Design review of a minibinder for the rat NLRP3 pyrin domain

The target is the pyrin domain of rat NACHT, LRR and PYD domains-containing protein 3 (NLRP3), an innate immune sensor that forms inflammasomes.

Target sequence: MKMMSVRCKLAQYLEDLEDVDLKKFKMHLEDYPPEKGCVPIPRGQMEKADHLDLATLMIDFNGEEKAWGMAVWIFAAINRRDLWEKAKKDQPE

Starting binder, 79 residues: NRIDRAANAILSLIFETFKRASQLIYEMAELAGGSPEAKRIASEAIDELFDITFELVEIVWSAADRLEELERELGGGNQ

In silico complex, binder last:
């Protein structure tokens, strides 16, 4: 049905982050409010993660819906409105 | 442009406010004795604040979009 998986789409958006923004993204992911019921990704795995690894980890630990919601929140928090807008439009089924 | 920069500044303030308020709400639960019930009350408040913060982001960017559109209409910005 879909031409591209949620994991691949998330990785594609993360790939647009330069090193500084990717570092900020990871910091905000680590700091994501635990009250939202999300499972934290172990720091050792997150530190080594490239964009595809990170997308995979986010989905593996939290599922597609929560991972996408986390990404949308963090794109706003790091002032990447362009990615925030794209991710909101591409929300998963 | 300066509308986008102002919007980004407002968003930074909104997120910093959320982070600080959440920290203070959690500290209030500790001051009240740190019981499981106190922590649950704090967690519920933080969860509501999270949702409101997200709504504020949408409001700010929506306003920025509308103001940028108005600016283009008044200025004839496509030359």
């Amino acid at each position: 049905m879909k031409m591209m998986s949620v994991r691949c789409k998330l990785a594609q958006y993360l790939e647009d982050l330069e090193d500084v923004d990717l570092k900020k993204f990871k910091m905000h992911l680590e700091d994501y409010p635990p009250e939202k019921g999300c499972v934290p990704i172990p720091r050792g795995q997150m530190e080594k993660a490239d964009h595809l690894d990170l997308a995979t980890l986010m989905i593996d630990f939290n599922g597609e819906e929560k991972a996408w919601g986390m990404a949308v929140w963090i794109f706003a928090a790091i002032n990447r409105r362009d990615l925030w807008e794209k991710a909101k439009k591409d929300q998963p089924e | 442009n300066r509308i986008d920069r102002a919007a980004n500044a407002i968003l930074s303030l909104i997120f910093e406010t959320f982070k600080r308020a959440s920290q203070l709400i959690y500290e209030m639960a500790e001051l009240a004795g740190g019981s499981p019930e106190a922590k649950r009350i704090a967690s519920e408040a933080i969860d509501e604040l999270f949702d409101i913060t997200f709504e504020l982001v949408e409001i700010v960017w929506s306003a920025a979009d509308r103001l940028e559109e108005l600016e283009r209409e008044l200025g004839g910005g496509n030359q």

The site on the target combines a loop running from Tyr32 to Lys36, and the adjacent Asp31, with a mostly helical surface formed by Trp73, Ala76, Ala77, Asn79, Arg81, Trp84, Glu85 and Lys88. All structures here are modeled, so every effect on binding is a prediction rather than a measurement.

The first mutant has serine in place of Asp47, in the binder's second helix, and its predicted affinity comes out ahead of the starting design's. Ser47 hydrogen-bonds to target Lys36. The starting design cannot be placed reliably on the target, so there are no earlier contacts to compare and the reason for the gain is uncertain. The serine is kept.

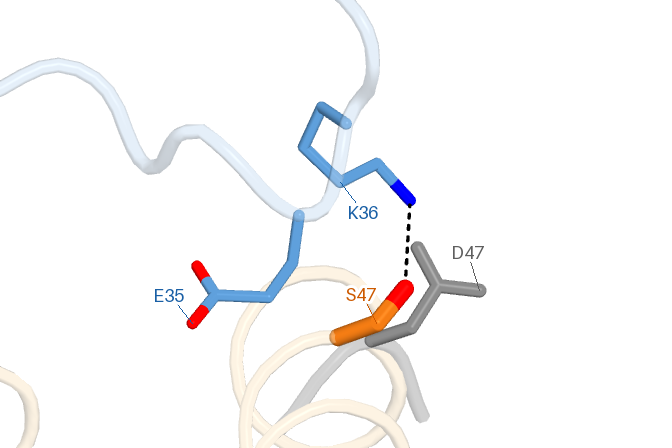
Serine (orange) in place of binder Asp47 (gray), with target Glu35 and Lys36 (blue). The close-ups each come from a single predicted structure, whose polar contacts are dashed; the description keeps to bonds found in a majority of the models.

With glutamine in place of Ser22 in the first helix and alanine in place of Phe54 in the second, the binder is predicted to hold the target far more tightly. Ser22 has no consistent contact, while Gln22 grazes target Pro33, Pro34 and Glu35. Phe54 rests against target Val72 and Trp73, and alanine keeps only Trp73. Removing bulk may let the helix seat better, but neither substitution can be credited alone. Both are carried forward.

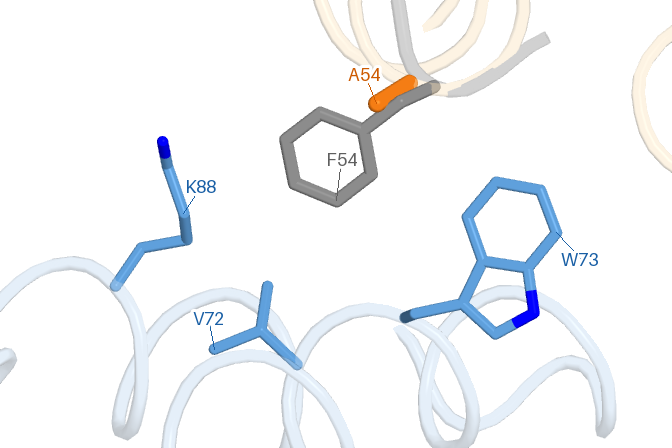
Alanine in place of binder Phe54, with target Val72, Trp73 and Lys88.

Predicted affinity with asparagine in place of Ile46, in the second helix, is reduced. Both side chains lie against target Glu35, and asparagine adds a hydrogen bond to it. That bond may not repay the cost of stripping water from the amide, and asparagine is also a poorer helix former. Ile46 stays.

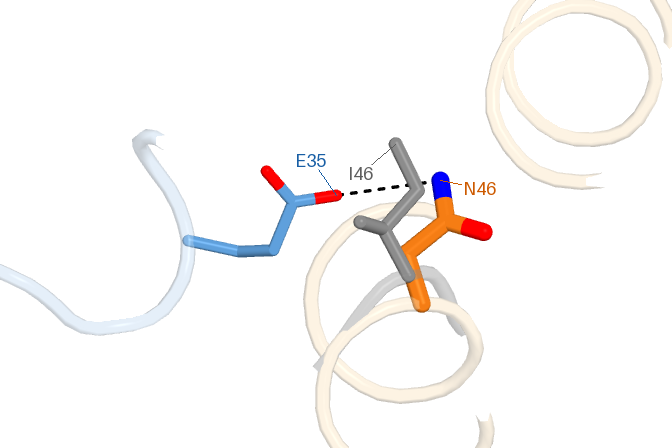
Asparagine in place of binder Ile46, with target Glu35.

Tyrosine in place of Ser43 plus isoleucine in place of Glu58, both in the second helix, ties with the best design so far in predicted binding. Where serine only brushes target Glu35, tyrosine leans on it and hydrogen-bonds to the backbone of Pro34 and Glu35. Ile58 keeps the glutamate's contact with target Trp84 but loses its salt bridge to Lys88. A gain and a loss may cancel, or both may be minor. Neither substitution is kept.

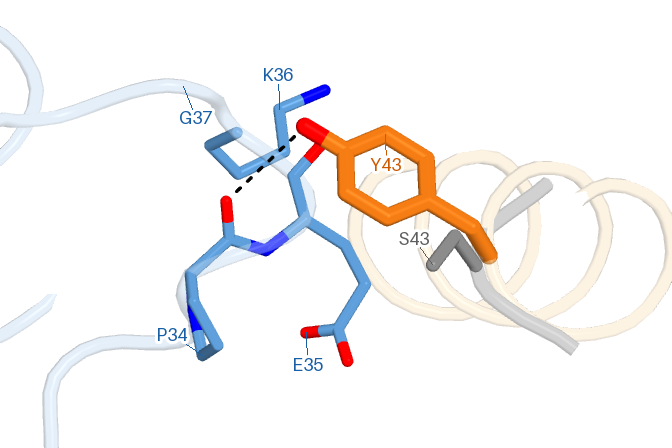
Tyrosine in place of binder Ser43, with target Pro34, Glu35, Lys36 and Gly37.

The modeled affinity of the mutant with tyrosine in place of Ala54 comes out behind that of the best design so far. Tyrosine keeps the contact with target Trp73, reaches Val72 and hydrogen-bonds to Trp84. However, binder Val57 loses target Ala76 and Trp84, and binder Asn8 no longer rests on target Asn79. A large ring here probably props the surfaces apart, which also fits the earlier result with phenylalanine. Ala54 stays.

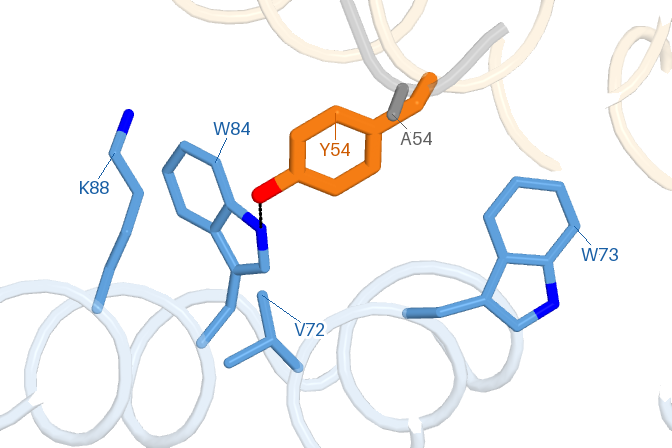
Tyrosine in place of binder Ala54, with target Val72, Trp73, Trp84 and Lys88.

With glutamine in place of Asp65, in the second helix, the binder is expected to bind about as tightly. Aspartate forms a salt bridge with target Arg81 but sits near the like-charged Glu85, whereas glutamine only skims both. Attraction and repulsion disappear together, and binder Asp4 and Glu68 pair with Arg81 instead, which may explain the even result. Asp65 is retained.

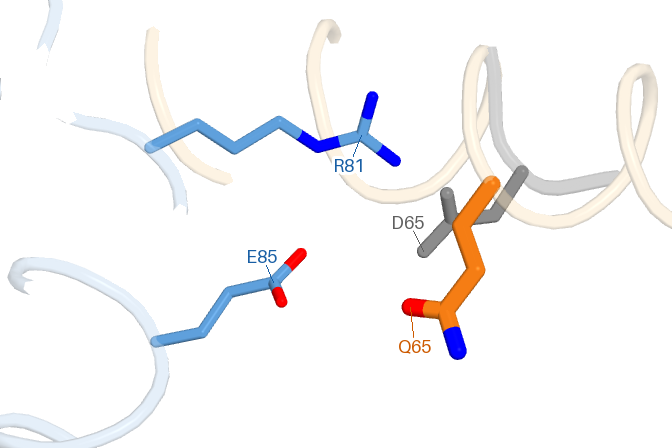
Glutamine in place of binder Asp65, with target Arg81 and Glu85.

Computed affinity with proline in place of Trp61 is sharply reduced. From the second helix, tryptophan covers target Ala76, Arg81 and Trp84 and makes a backbone hydrogen bond to Arg81. Proline keeps only Trp84 and, lacking an amide hydrogen, probably distorts the helix. New contacts between the first helix and target Arg81 do not compensate, and the proline is dropped.

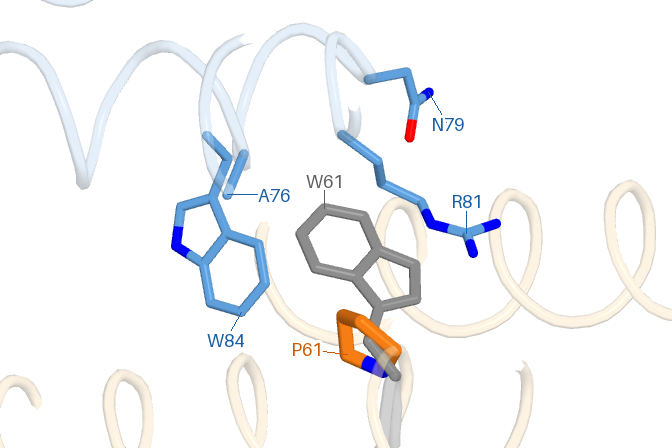
Proline in place of binder Trp61, with target Ala76, Asn79, Arg81 and Trp84.

Methionine in place of Gln22, against the best design so far, is a predicted tie. Glutamine's glancing contacts along the target loop give way to firmer packing against Pro33, while binder Ala54 loses target Trp73. Position 22 seems to accept either a polar or a nonpolar side chain of this length. Gln22 stays.

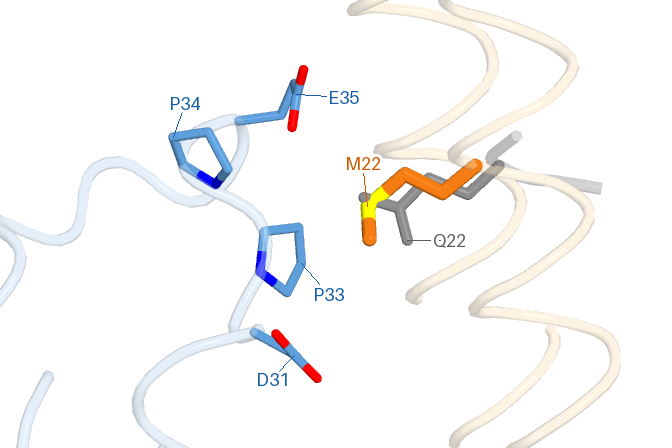
Methionine in place of binder Gln22, with target Asp31, Pro33, Pro34 and Glu35.

The mutant with asparagine in place of Leu11, in the first helix, comes out ahead in predicted affinity. Leucine has no lasting contact with the target, whereas asparagine hydrogen-bonds to target Asn79 and the backbone of Ala76. Binder Asn8 also gains a backbone hydrogen bond to Asn79, and binder Asp4 and Glu68 form salt bridges with target Arg81, although Ala54 loses target Trp73. A short amide that both donates and accepts hydrogen bonds seems to suit this polar patch. Asn11 is carried forward.

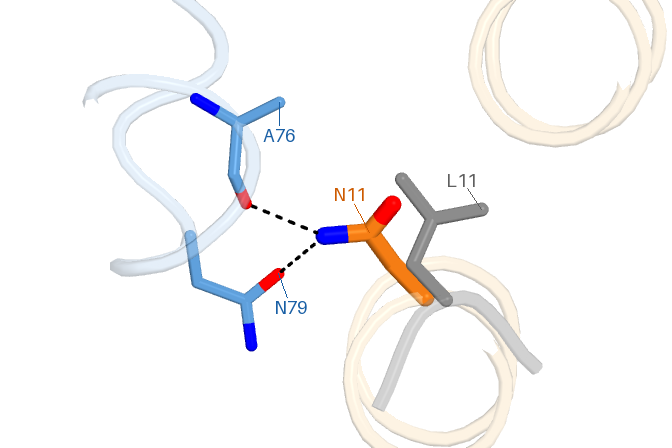
Asparagine in place of binder Leu11, with target Ala76 and Asn79.

With lysine in place of Ile46, the modeled binder holds the target about as tightly. Lysine preserves the packing against target Glu35 and adds a salt bridge to it. Meanwhile, binder Tyr26 loses its hydrogen bond to that glutamate, and binder Lys19 loses its bonds to target Asp31. The new charge pair appears to be an exchange with no net gain, and Ile46 stays.

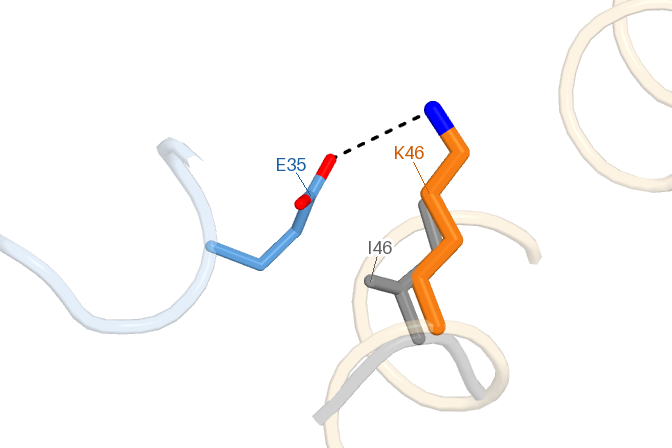
Lysine in place of binder Ile46, with target Glu35.

Expected affinity falls with proline in place of Phe50, in the second helix. Phenylalanine sits among target Tyr32, Pro33, Lys36 and Trp73, where the loop meets the helical surface. Proline touches the same residues and adds a backbone hydrogen bond to Trp73, but it offers less surface and probably strains the helix. Binder Asp4, Lys19 and Tyr26 also lose contacts, and the mutant is set aside.

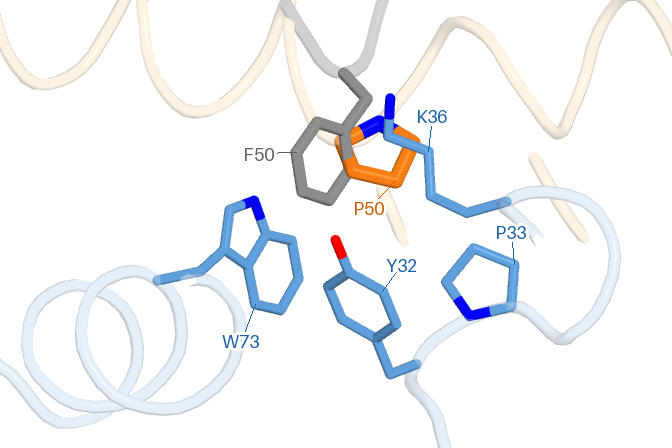
Proline in place of binder Phe50, with target Tyr32, Pro33, Lys36 and Trp73.

When tyrosine in place of Phe15 is combined with valine in place of Phe50, the predicted advantage goes to the best design so far. In the first helix, Tyr15 keeps phenylalanine's contacts with target Trp73, Ala76 and Ala77 and adds a hydrogen bond to the Trp73 backbone. Val50 no longer reaches target Tyr32. An underfilled pocket is a plausible cause, but burying the new hydroxyl could also carry a cost. Neither substitution is kept.

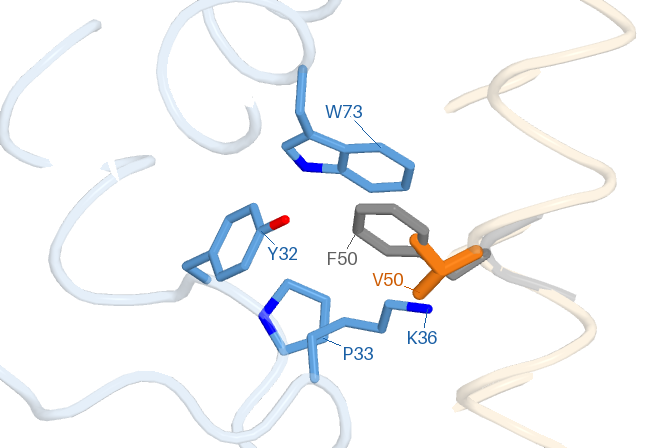
Valine in place of binder Phe50, with target Tyr32, Pro33, Lys36 and Trp73.

The mutant with histidine in place of Phe50 comes out about even in computed affinity. Histidine keeps all of phenylalanine's partners and hydrogen-bonds to target Tyr32. This suggests that a flat ring is what matters here, with the new bond perhaps offsetting the burial of a more polar group. Phe50 stays.

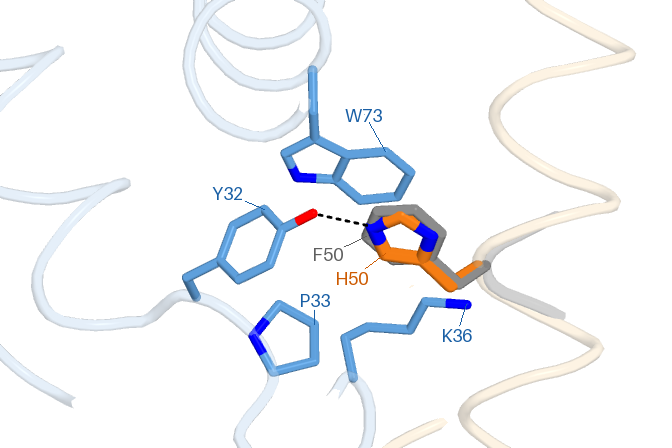
Histidine in place of binder Phe50, with target Tyr32, Pro33, Lys36 and Trp73.

With phenylalanine in place of Trp61, the binder is predicted to bind slightly more tightly. The smaller ring still covers target Ala76, Arg81 and Trp84. Binder Ala64 now meets target Arg81, while binder Val57 loses target Ala76. The fit may be a little closer, though the contacts do not clearly explain the small gain. Phe61 is carried forward.

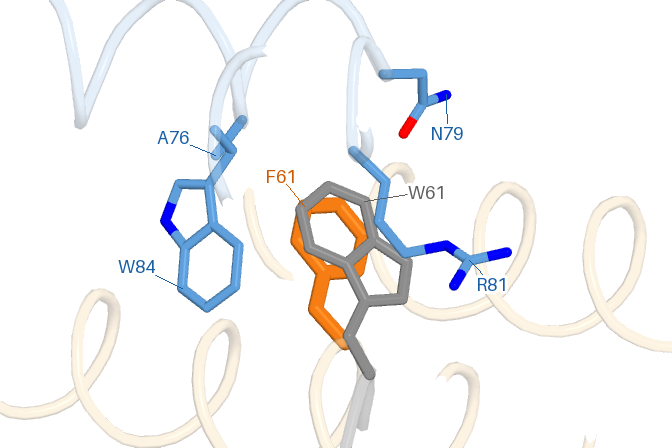
Phenylalanine in place of binder Trp61, with target Ala76, Asn79, Arg81 and Trp84.

Predicted affinity with histidine in place of Phe50 and threonine in place of Val57, both in the second helix, is essentially unchanged. Histidine again keeps the ring contacts and bonds to target Tyr32. Threonine, close to valine in shape, keeps the contact with target Trp84. Preserving shape seems enough to make the added polarity tolerable, but neither substitution is adopted.

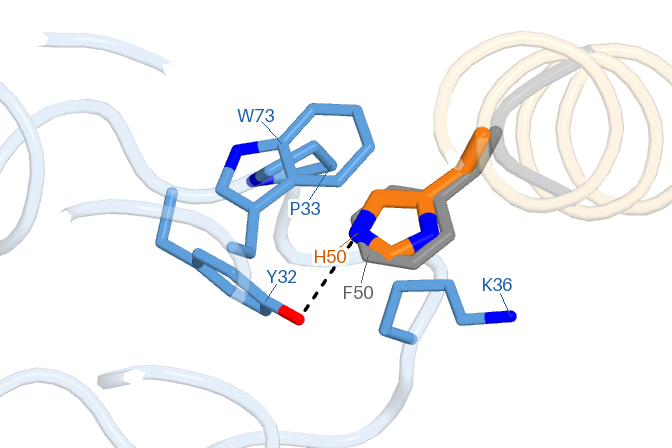
Histidine in place of binder Phe50, with target Tyr32, Pro33, Lys36 and Trp73.

Leucine in place of Asn8 together with tyrosine in place of Ile46 leaves the modeled advantage with the best design so far. In the first helix, Leu8 retains asparagine's packing and backbone hydrogen bond with target Asn79. Tyr46 reaches target Pro33 as well as Glu35, but binder Phe18 and Tyr26 lose their packing against those residues, and binder Lys19 loses its salt bridge to target Asp31. The tyrosine may crowd out its neighbors, though its effect cannot be separated from the leucine's. Both are dropped.

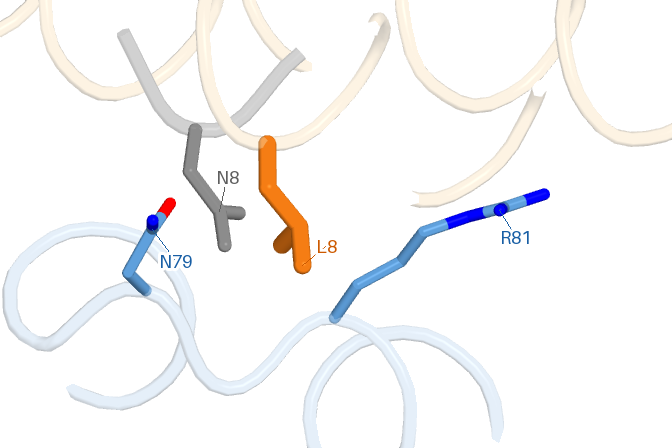
Leucine in place of binder Asn8, with target Asn79 and Arg81.

The best design overall differs from the start by carrying Asn11, Gln22, Ser47, Ala54 and Phe61. It is predicted to bind far better than the start, and its interface is modeled with confidence.

Final binder: NRIDRAANAINSLIFETFKRAQQLIYEMAELAGGSPEAKRIASEAISELFDITAELVEIVFSAADRLEELERELGGGNQ

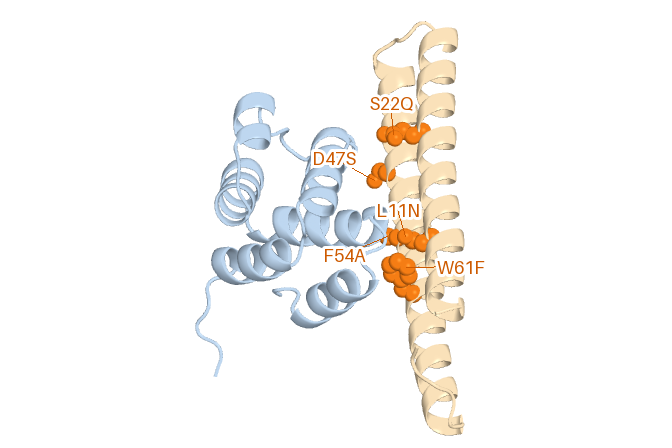
The final complex, with the target in pale blue, the binder in pale orange and the side chains that differ from the start as orange spheres.

The predictions favor a binder with an aromatic center. Binder Phe15, Phe18 and Phe50 gather around target Trp73, with the last two also reaching Pro33, while binder Phe61 spans target Ala76, Arg81 and Trp84. Position 50 does best with a ring, either phenylalanine or histidine, and position 61 slightly prefers phenylalanine to tryptophan. Between them, a small residue is favored at 54, apparently leaving room for binder Val57 to meet target Trp84.

Around that center, the predictions favor short polar side chains at 11 and 47: asparagine for target Ala76 and Asn79, and serine for target Lys36. In the final model, binder Asp4, Asp65 and Glu68 pair with target Arg81, binder Asp51 and Glu58 with target Lys36 and Lys88, and binder Lys19 with target Asp31, though no single salt bridge is shown to be essential. At position 46, facing target Glu35, isoleucine or lysine is preferred to asparagine. The predictions argue against proline at 50 or 61, a bulky ring at 54, and adding a hydrogen bond at the expense of neighboring packing.